Side-chain substitutions in a minibinder designed against DNA polymerase III subunits gamma and tau

The target is DNA polymerase III subunits gamma and tau, represented by a sequence that may cover only one domain: MEFSTREDIEAPLDRVFAALTDFDRIERQVMRRGIEVQRTDTRSEPGEGMAWTASFRFRGKPREAEVTLTEYDPPNLMVYRMVSGGLEARTRLDFVALSPSRTRIAMTIEVTAKTLSARLIVQSIKLARANVEKRFRVRMAEYAGDLETRLKRQG

The starting design is a 64-residue minibinder: MTDEEIKKRLLELFREAVERYKKSGSGADRAEAEAAYDAGYLYAGKDDEDFRKQLDELFRKMEE

The predicted pose of the binder on its target:
């Protein structure tokens, strides 16, 4: 099952890509939402193999996810793999310069059930597909607007 | 599908998984029931307390 969206940001490609690889900032943003994030790789520079664990609670139960940066081609591409329980998600971020001052981010999320029980979760997402896509697009648009404002403020 | 139709289908999926677990007692059927419960909660979010209560009640009946 796959979802996609795209956002155009009035900023140069290199600045947009740098913002999406500001991992310390991203980790802090995630932690403010109650998700405990910790690096699990030993890389000193960004690249394939960067990895995190995310720990959170859902329905009062502890849950964990493993996240890996599986493809890294600056300034144009990042691919992440996330595994939680019997679910796997592949997130692809494509960055394209539309002009010297305008960048497109295309985001694609593919969700797969790896266990028989997780098939019910994927089936439920399919039933609610329109609602899930709407929430995804709204969140991406909000992020893009905030990023554009931040990058214009920086100059 | 409408929001009410989606909730009805999610409850139906959960109830069916509960019935399979109650018949078999297997860990695999228990895991499927738990997954359907999670799916219902994901759909409800934090704004739909009535739907969450319906899901919680069905889970309680599974434990009986």
């Amino acid at each position: 099952m796959e979802f996609s969206t795209r956002e155009d940001i009035e900023a140069p490609l290199d600045r947009v890509f740098a913002a999406l690889t500001d991992f310390d900032r991203i980790e802090r943003q995630v932690m403010r939402r109650g998700i405990e994030v910790q690096r699990t790789d030993t890389r000193s520079e960004p690249g394939e193999g960067m990895a995190w664990t995310a720990s959170f609670r859902f329905r009062g139960k502890p849950r964990e996810a493993e996240v890996t940066l599986t493809e890294y081609d600056p300034p144009n591409l990042m691919v992440y793999r996330m595994v939680s329980g019997g679910l796997e998600a592949r997130t692809r971020l494509d960055f394209v310069a539309l002009s010297p001052s305008r960048t497109r981010i295309a985001m694609t999320i593919e969700v797969t059930a790896k266990t028989l029980s997780a098939r019910l979760i994927v089936q439920s997402i399919k039933l609610a597909r329109a609602n899930v896509e709407k929430r995804f697009r709204v969140r991406m648009a909000e992020y893009a607007g905030d990023l554009e404002t931040r990058l214009k403020r920086q100059g | 599908m409408t929001d009410e139709e989606i909730k009805k289908r999610l409850l139906e999926l959960f109830r069916e998984a509960v019935e399979r677990y109650k018949k078999s007692g297997s860990g695999a059927d228990r895991a499927e029931a738990e997954a359907a419960y999670d799916a219902g909660y994901l759909y409800a979010g934090k704004d739909d307390e009535d739907f969450r209560k319906q899901l919680d009640e069905l889970f309680r009946k599974m434990e009986e």

All structures and binding outcomes described here are computed predictions, and none has been measured.

The first variant carries Asp38Phe in the binder's second helix, where the aspartate lies against target Phe58 and forms salt bridges with target Arg59 and Arg63. The mutation is predicted to weaken binding, and the starting design remains the incumbent, the best design so far and the parent of the next variant. The variant cannot be placed reliably on the target. A likely reason is that a phenyl ring offers nothing to balance the charge of two arginines.

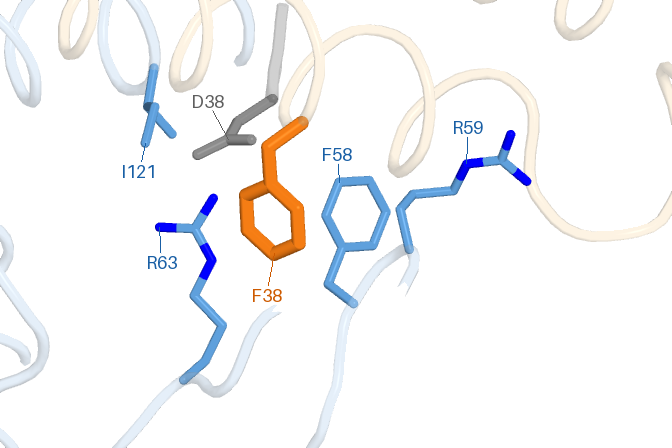
Asp38Phe, with the old side chain in gray, the new one in orange, and target Phe58, Arg59, Arg63 and Ile121 in blue. Each close-up shows one of several predicted models, with close polar atoms joined by dashes; only those that persist from model to model count as bonds in the text.

The next variant combines Leu13Arg, in the first helix, with Asp47Glu, in a loop. Leu13 only grazes target Ser124 and Leu127, and Asp47 has no consistent partner. The pair is predicted to enhance affinity and is carried forward. Arg13 rests on target Leu127, probably through its long aliphatic stem, while Glu47 just reaches target Arg139. Other contacts shift too: binder Asp3 gains a salt bridge to target Arg135, for example, and binder Glu34 loses one to target Lys61. Neither mutation can be credited separately.

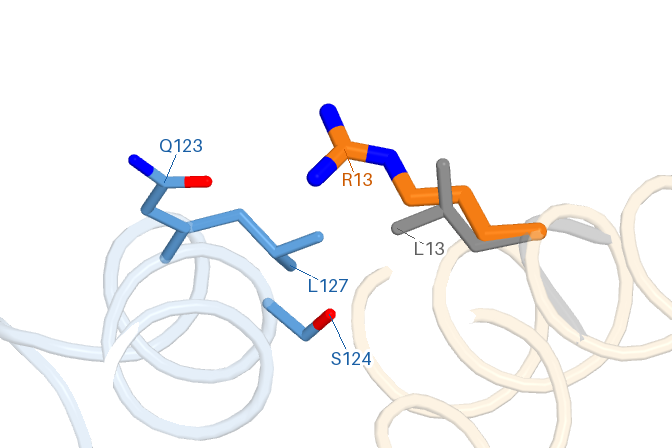
Leu13Arg near target Gln123, Ser124 and Leu127, with the old binder superposed on the new pose.

Glu32Ala shortens a second-helix residue that lies against target Leu120. With alanine in place, the binder outperforms the incumbent in the predictions and replaces it. Ala32 retains only slight contact with the leucine, so the benefit may come from removing a charged group from beside a hydrophobic side chain.

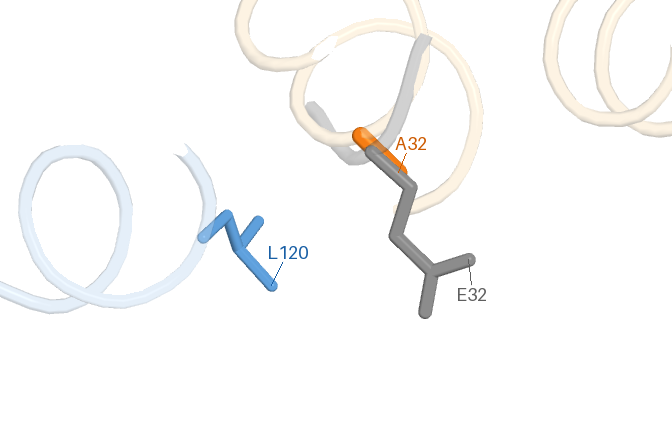
Glu32Ala beside target Leu120.

Further along the same helix, Leu42Ile alters a residue that packs against target Phe58. The mutation strengthens predicted binding and is retained. Ile42 keeps that contact and adds target Ile125, while binder Arg13 gains a hydrogen bond to the backbone of target Gln123. Since the two side chains are isomers, shape is the probable explanation: branching nearer the backbone seems to suit this hydrophobic patch.

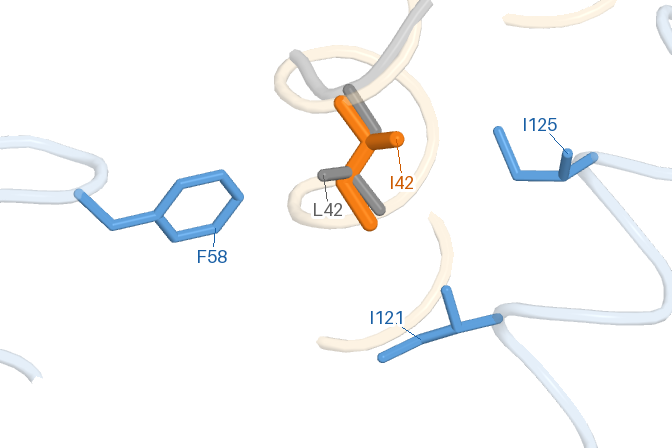
Leu42Ile among target Phe58, Ile121 and Ile125.

Tyr37Ala removes a second-helix ring that rests on target Arg59. Compared with the incumbent, the variant is predicted to have reduced affinity, and it is set aside. Ala37 makes no persistent contact here, although binder Phe59 now meets the arginine. In this background, the new packing apparently fails to make up for the loss of the tyrosine.

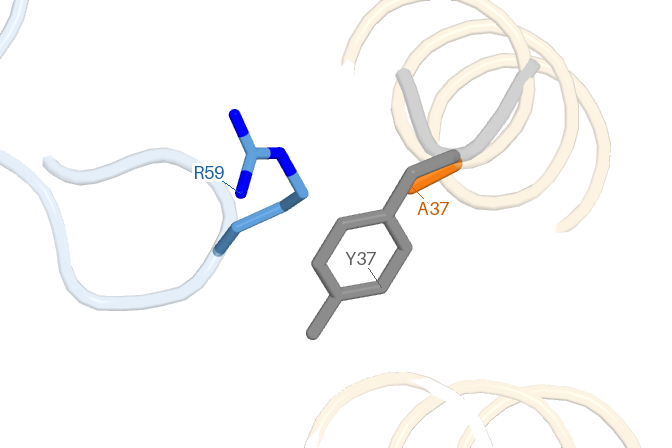
Tyr37Ala next to target Arg59.

Glu34Asp, Ile42Leu and Glu63Ser are introduced together. In the second helix, Glu34 pairs with target Arg59 and Ile42 contacts target Phe58 and Ile125, while Glu63, in the third helix, has no regular target contact. The modelled binder underperforms the incumbent, and none of the three is kept. The shorter Asp34 loses the salt bridge, Leu42 loses Ile125, and Ser63 remains unengaged. Either loss could contribute, and the earlier comparison of leucine with isoleucine suggests that position 42 bears some of the cost.

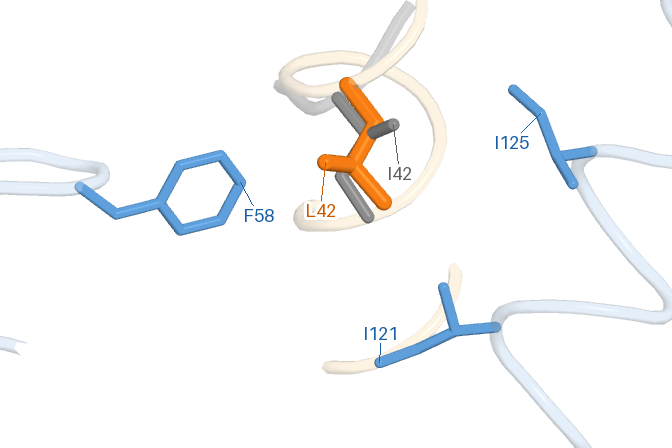
Ile42Leu with target Phe58, Ile121 and Ile125.

Ile42Tyr puts an aromatic ring where the isoleucine meets target Phe58 and Ile125. Predicted binding weakens greatly, so isoleucine stays. Tyr42 keeps both partners and also reaches target Leu87 and Ile121, but binder Arg13 and Lys46 lose their hydrogen bonds to the target backbone. The ring may be too bulky, or its hydroxyl too polar, for this site. Touching more of the target evidently does not ensure a better fit.

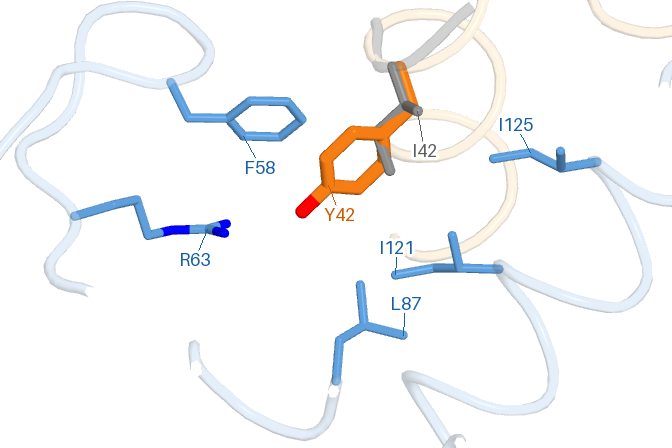
Ile42Tyr amid target Phe58, Arg63, Leu87, Ile121 and Ile125.

Lys46Glu reverses the charge of a binder loop residue that donates a hydrogen bond to the backbone of target Arg33. The mutation is predicted to roughly preserve affinity, and the incumbent stands. Glu46 has no stable partner, and the bond from binder Arg13 to target Gln123 also disappears. Neither hydrogen bond therefore seems to contribute much.

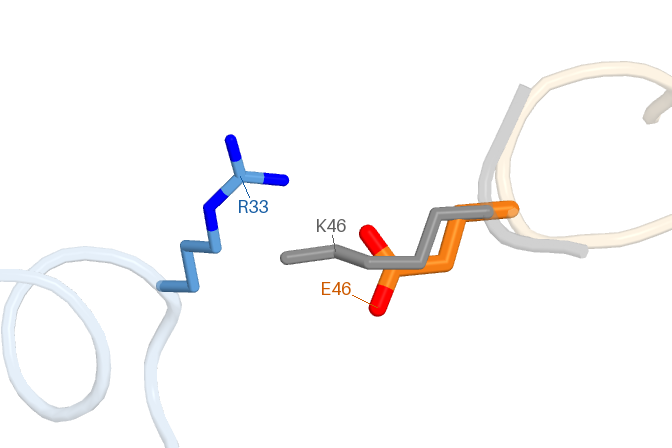
Lys46Glu near target Arg33.

Asp3Val replaces the first-helix aspartate that forms a salt bridge with target Arg135. With valine in place, the binder is predicted to fall far short of the incumbent and is discarded. Val3 merely brushes target Asn131. Binder Tyr43 also loses its hydrogen bond to Arg135, and binder Ile6 and Arg13 lose their respective contacts with target Leu127 and Gln123. The carboxylate plausibly anchors this end of the helix while holding the arginine within reach of Tyr43.

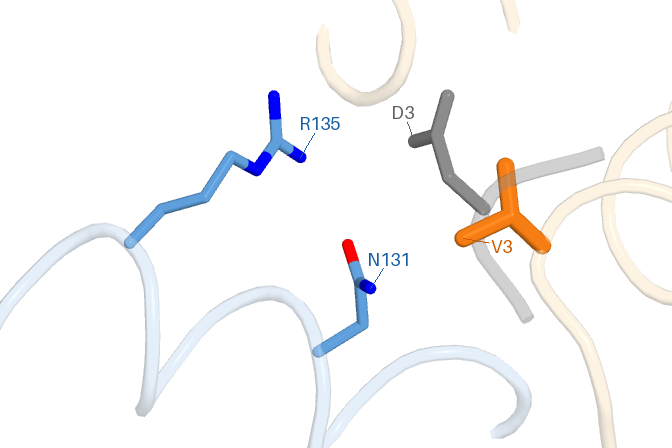
Asp3Val with target Asn131 and Arg135.

Also in the first helix, Leu10Lys changes a residue that sits against target Ser124 and Leu127. The mutation sharply weakens computed binding and is not kept. The binder adopts a different pose, in which Lys10 pairs with target Glu7. This salt bridge is probably a symptom of displacement, since the original site would require partly burying a charge beside a leucine.

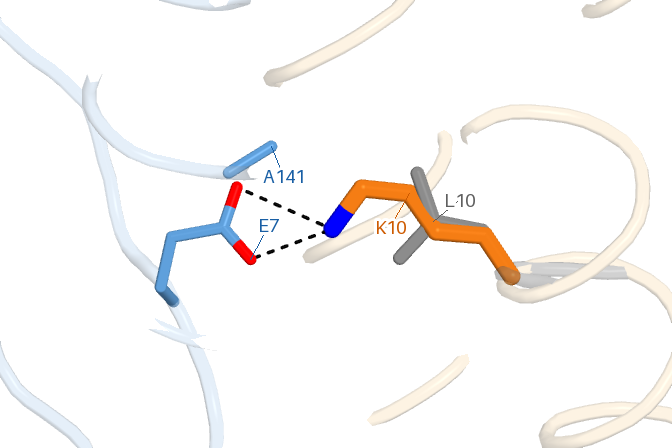
Leu10Lys with target Glu7 and Ala141, the old binder being superposed on the new pose.

Ala36Tyr enlarges a second-helix residue that makes no consistent contact with the target. It is predicted to enhance affinity, and the variant becomes the incumbent. Tyr36 lightly touches target Leu120 and Ser124, and binder Ala35 gains contact with target Ser117. Against this, binder Ala39 parts from target Ile125, and binder Arg13 and Lys46 lose their bonds to the target backbone. The ring may cover an edge of the interface, but these mixed changes do not clearly explain the gain.

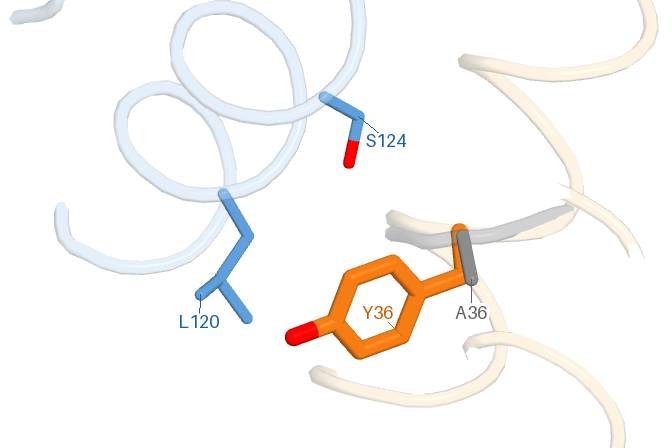
Ala36Tyr beside target Leu120 and Ser124.

Gly27Lys falls near the beginning of the second helix, where the glycine has no regular target partner. The resulting binder is expected to outperform the incumbent and takes its place. Lys27 has no partner either, so the contacts offer no explanation. One possibility is that replacing a flexible glycine stabilizes the helix.

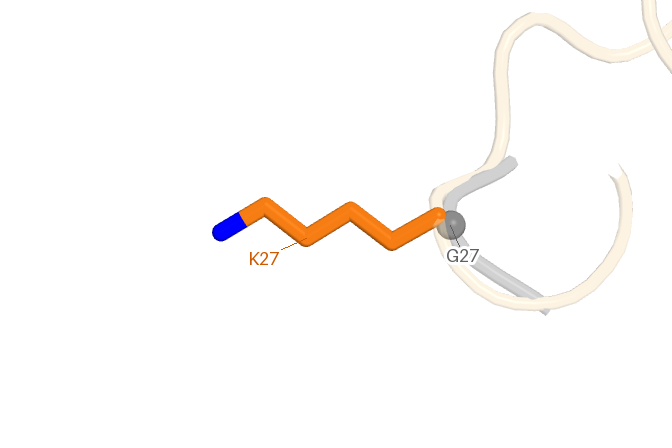
Gly27Lys, with no target residue near enough to be drawn.

Another variant combines Tyr37Ala, Tyr41His and Gln54Glu. Both second-helix tyrosines lie against target Arg59, Tyr41 also meets target Phe58, and Gln54, in the third helix, has no persistent target contact. Together the mutations strengthen predicted binding, and all three are carried forward. His41 keeps both partners, Ala37 now contacts Arg59, and Glu54 remains unengaged. Because Tyr37Ala was unfavorable alone in an earlier design, its effect may depend on its neighbors or simply be outweighed here. Less crowding around the arginine or a more negative binder could help, but the contacts do not identify the cause.

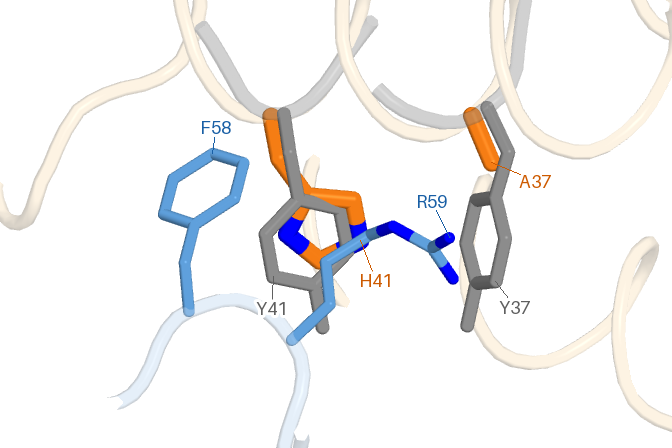
Tyr41His and Tyr37Ala with target Phe58 and Arg59.

Asp3Ser, Leu10Lys and Ala37Leu are then made together. Asp3 pairs with target Arg135, Leu10 lies on target Ser124 and Leu127, and Ala37 touches target Arg59. The combination is predicted to reduce affinity severely and is rejected. No dependable pose emerges from which to read new contacts. The result agrees with the earlier losses at positions 3 and 10, and leaves the effect of Leu37 unknown.

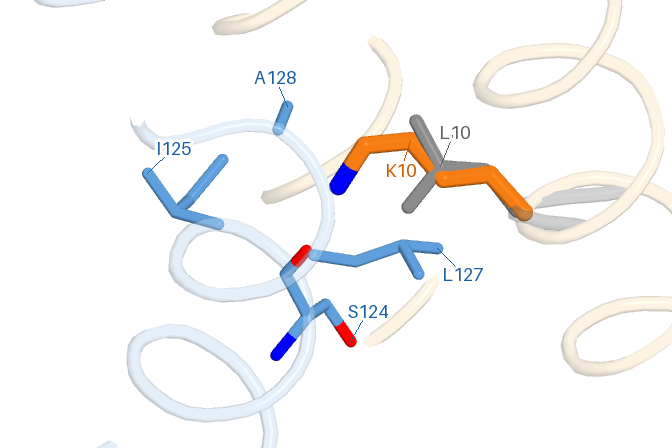
Leu10Lys near target Ser124, Ile125, Leu127 and Ala128, with the variant superposed on the earlier design's pose.

Ala39Gln lengthens a second-helix side chain that sits against target Ile121. With glutamine in place, the modelled binder underperforms the incumbent by a wide margin, and alanine is kept. The variant has no well-defined position on the target. There is probably too little room for a long polar side chain against this hydrophobic surface.

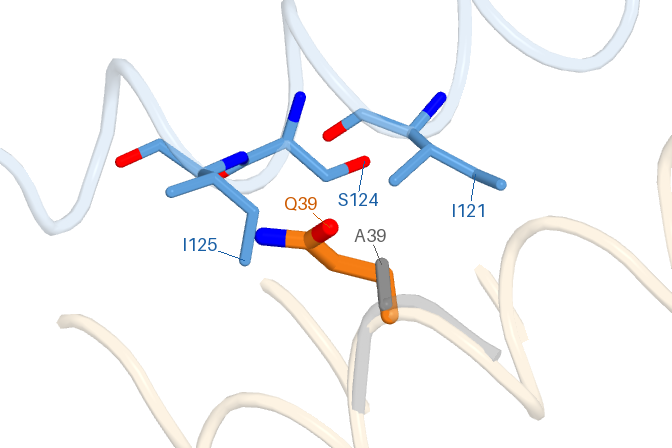
Ala39Gln near target Ile121, Ser124 and Ile125, with the variant superposed on the earlier design's pose.

Asp38Glu adds a methylene group to the aspartate that bridges target Arg59 and Arg63 and contacts target Phe58 and Ile121. It weakens predicted binding and is not adopted. Glu38 keeps the packing and the bridge to Arg63 but loses Arg59. Binder Glu34 also loses its salt bridges to target Arg59 and Lys61, and binder Ala37 separates from Arg59. Taken with Asp38Phe, this suggests that the site needs both the charge and the short reach of aspartate.

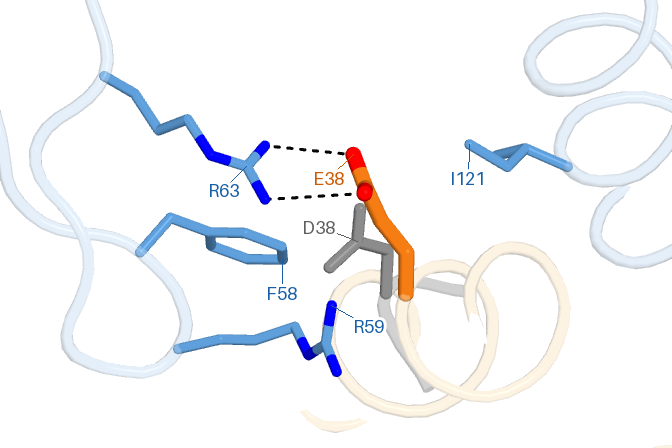
Asp38Glu among target Phe58, Arg59, Arg63 and Ile121.

Ala35Leu adds hydrophobic bulk where the second helix meets target Ser117 and Leu120. Relative to the incumbent, it is expected to reduce affinity greatly, and it is dropped. The binder moves to another pose, with Leu35 against target Asp94, Val96 and Ala106. As at position 39, a small side chain appears to let the helix approach its original site closely.

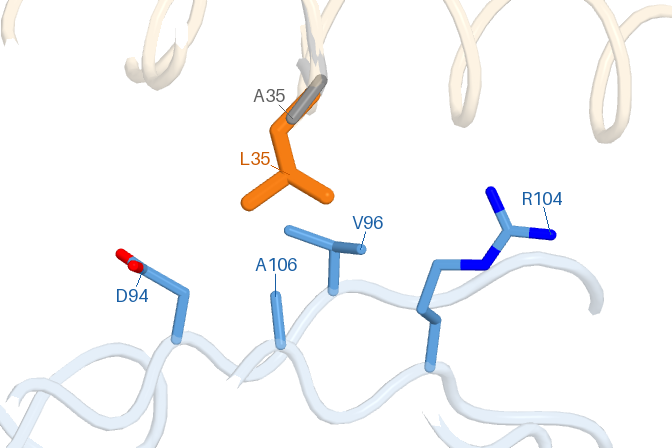
Ala35Leu with target Asp94, Val96, Arg104 and Ala106, the old binder being superposed on the new pose.

Phe59Tyr adds a hydroxyl to a ring in the binder's third helix that only skims target Arg59. With tyrosine in place, the binder roughly matches the incumbent in predicted binding, and phenylalanine is retained. Tyr59 makes glancing contact with target Arg59 and Lys61, probably too peripheral to matter.

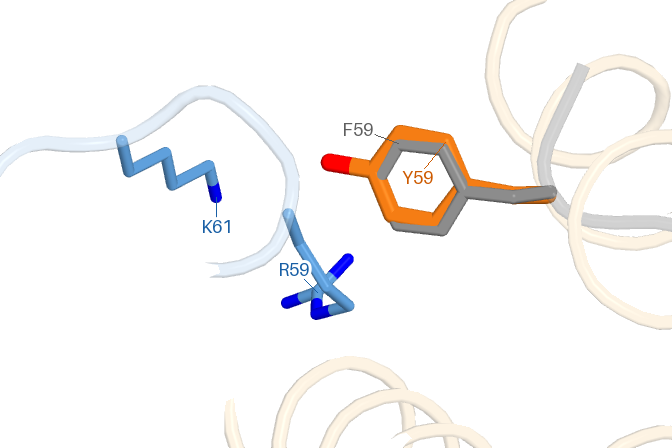
Binder mutation Phe59Tyr near target Arg59 and Lys61.

The best design overall carries Leu13Arg, Gly27Lys, Glu32Ala, Ala36Tyr, Tyr37Ala, Tyr41His, Leu42Ile, Asp47Glu and Gln54Glu. It is predicted to bind far better than the starting design, and its interface is modelled with confidence. Its sequence is: MTDEEIKKRLLERFREAVERYKKSGSKADRAAAEAYADAGHIYAGKEDEDFRKELDELFRKMEE

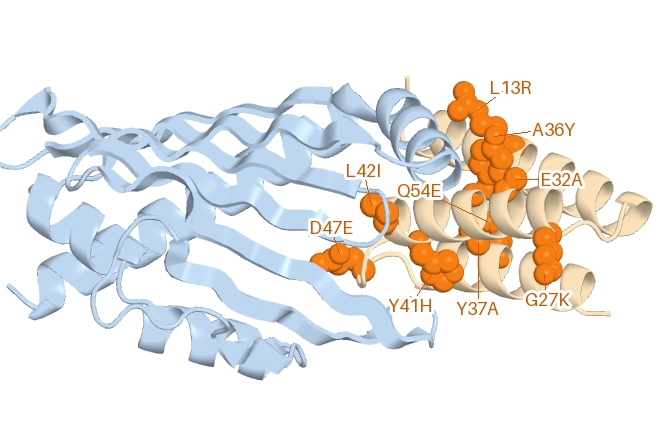
The final complex, with the target in pale blue, the binder in pale orange and the side chains that differ from the start as orange spheres.

The predictions favor a binder that fits closely against the target's hydrophobic residues and presents acidic groups to the basic residues around them. On one side, binder Asp38 bridges target Arg59 and Arg63, supported by binder Glu34 at target Arg59 and Lys61. On the other, binder Asp3 pairs with target Arg135. The final model also shows binder Tyr43 hydrogen bonding to target Asn131 and Arg135, and binder Glu47 pairing with target Arg139, although neither position is tested alone. Between these sites, the favored binder residues are Leu10 against target Ser124 and Leu127, the compact, branched Ile42 against target Phe58 and Ile125, and the small Ala35 and Ala39 against the target helix bearing Ser117, Leu120 and Ile121. Alanine at binder position 32, tyrosine at 36 and lysine at 27 each help for less certain reasons.

The predictions argue against removing the binder's negative charge at position 3 or 38, lengthening the acid at 38, placing lysine at 10, or enlarging the side chains at 35, 39 and 42. Binder positions 46 and 59 tolerate the substitutions tried and appear to ask less of their side chains.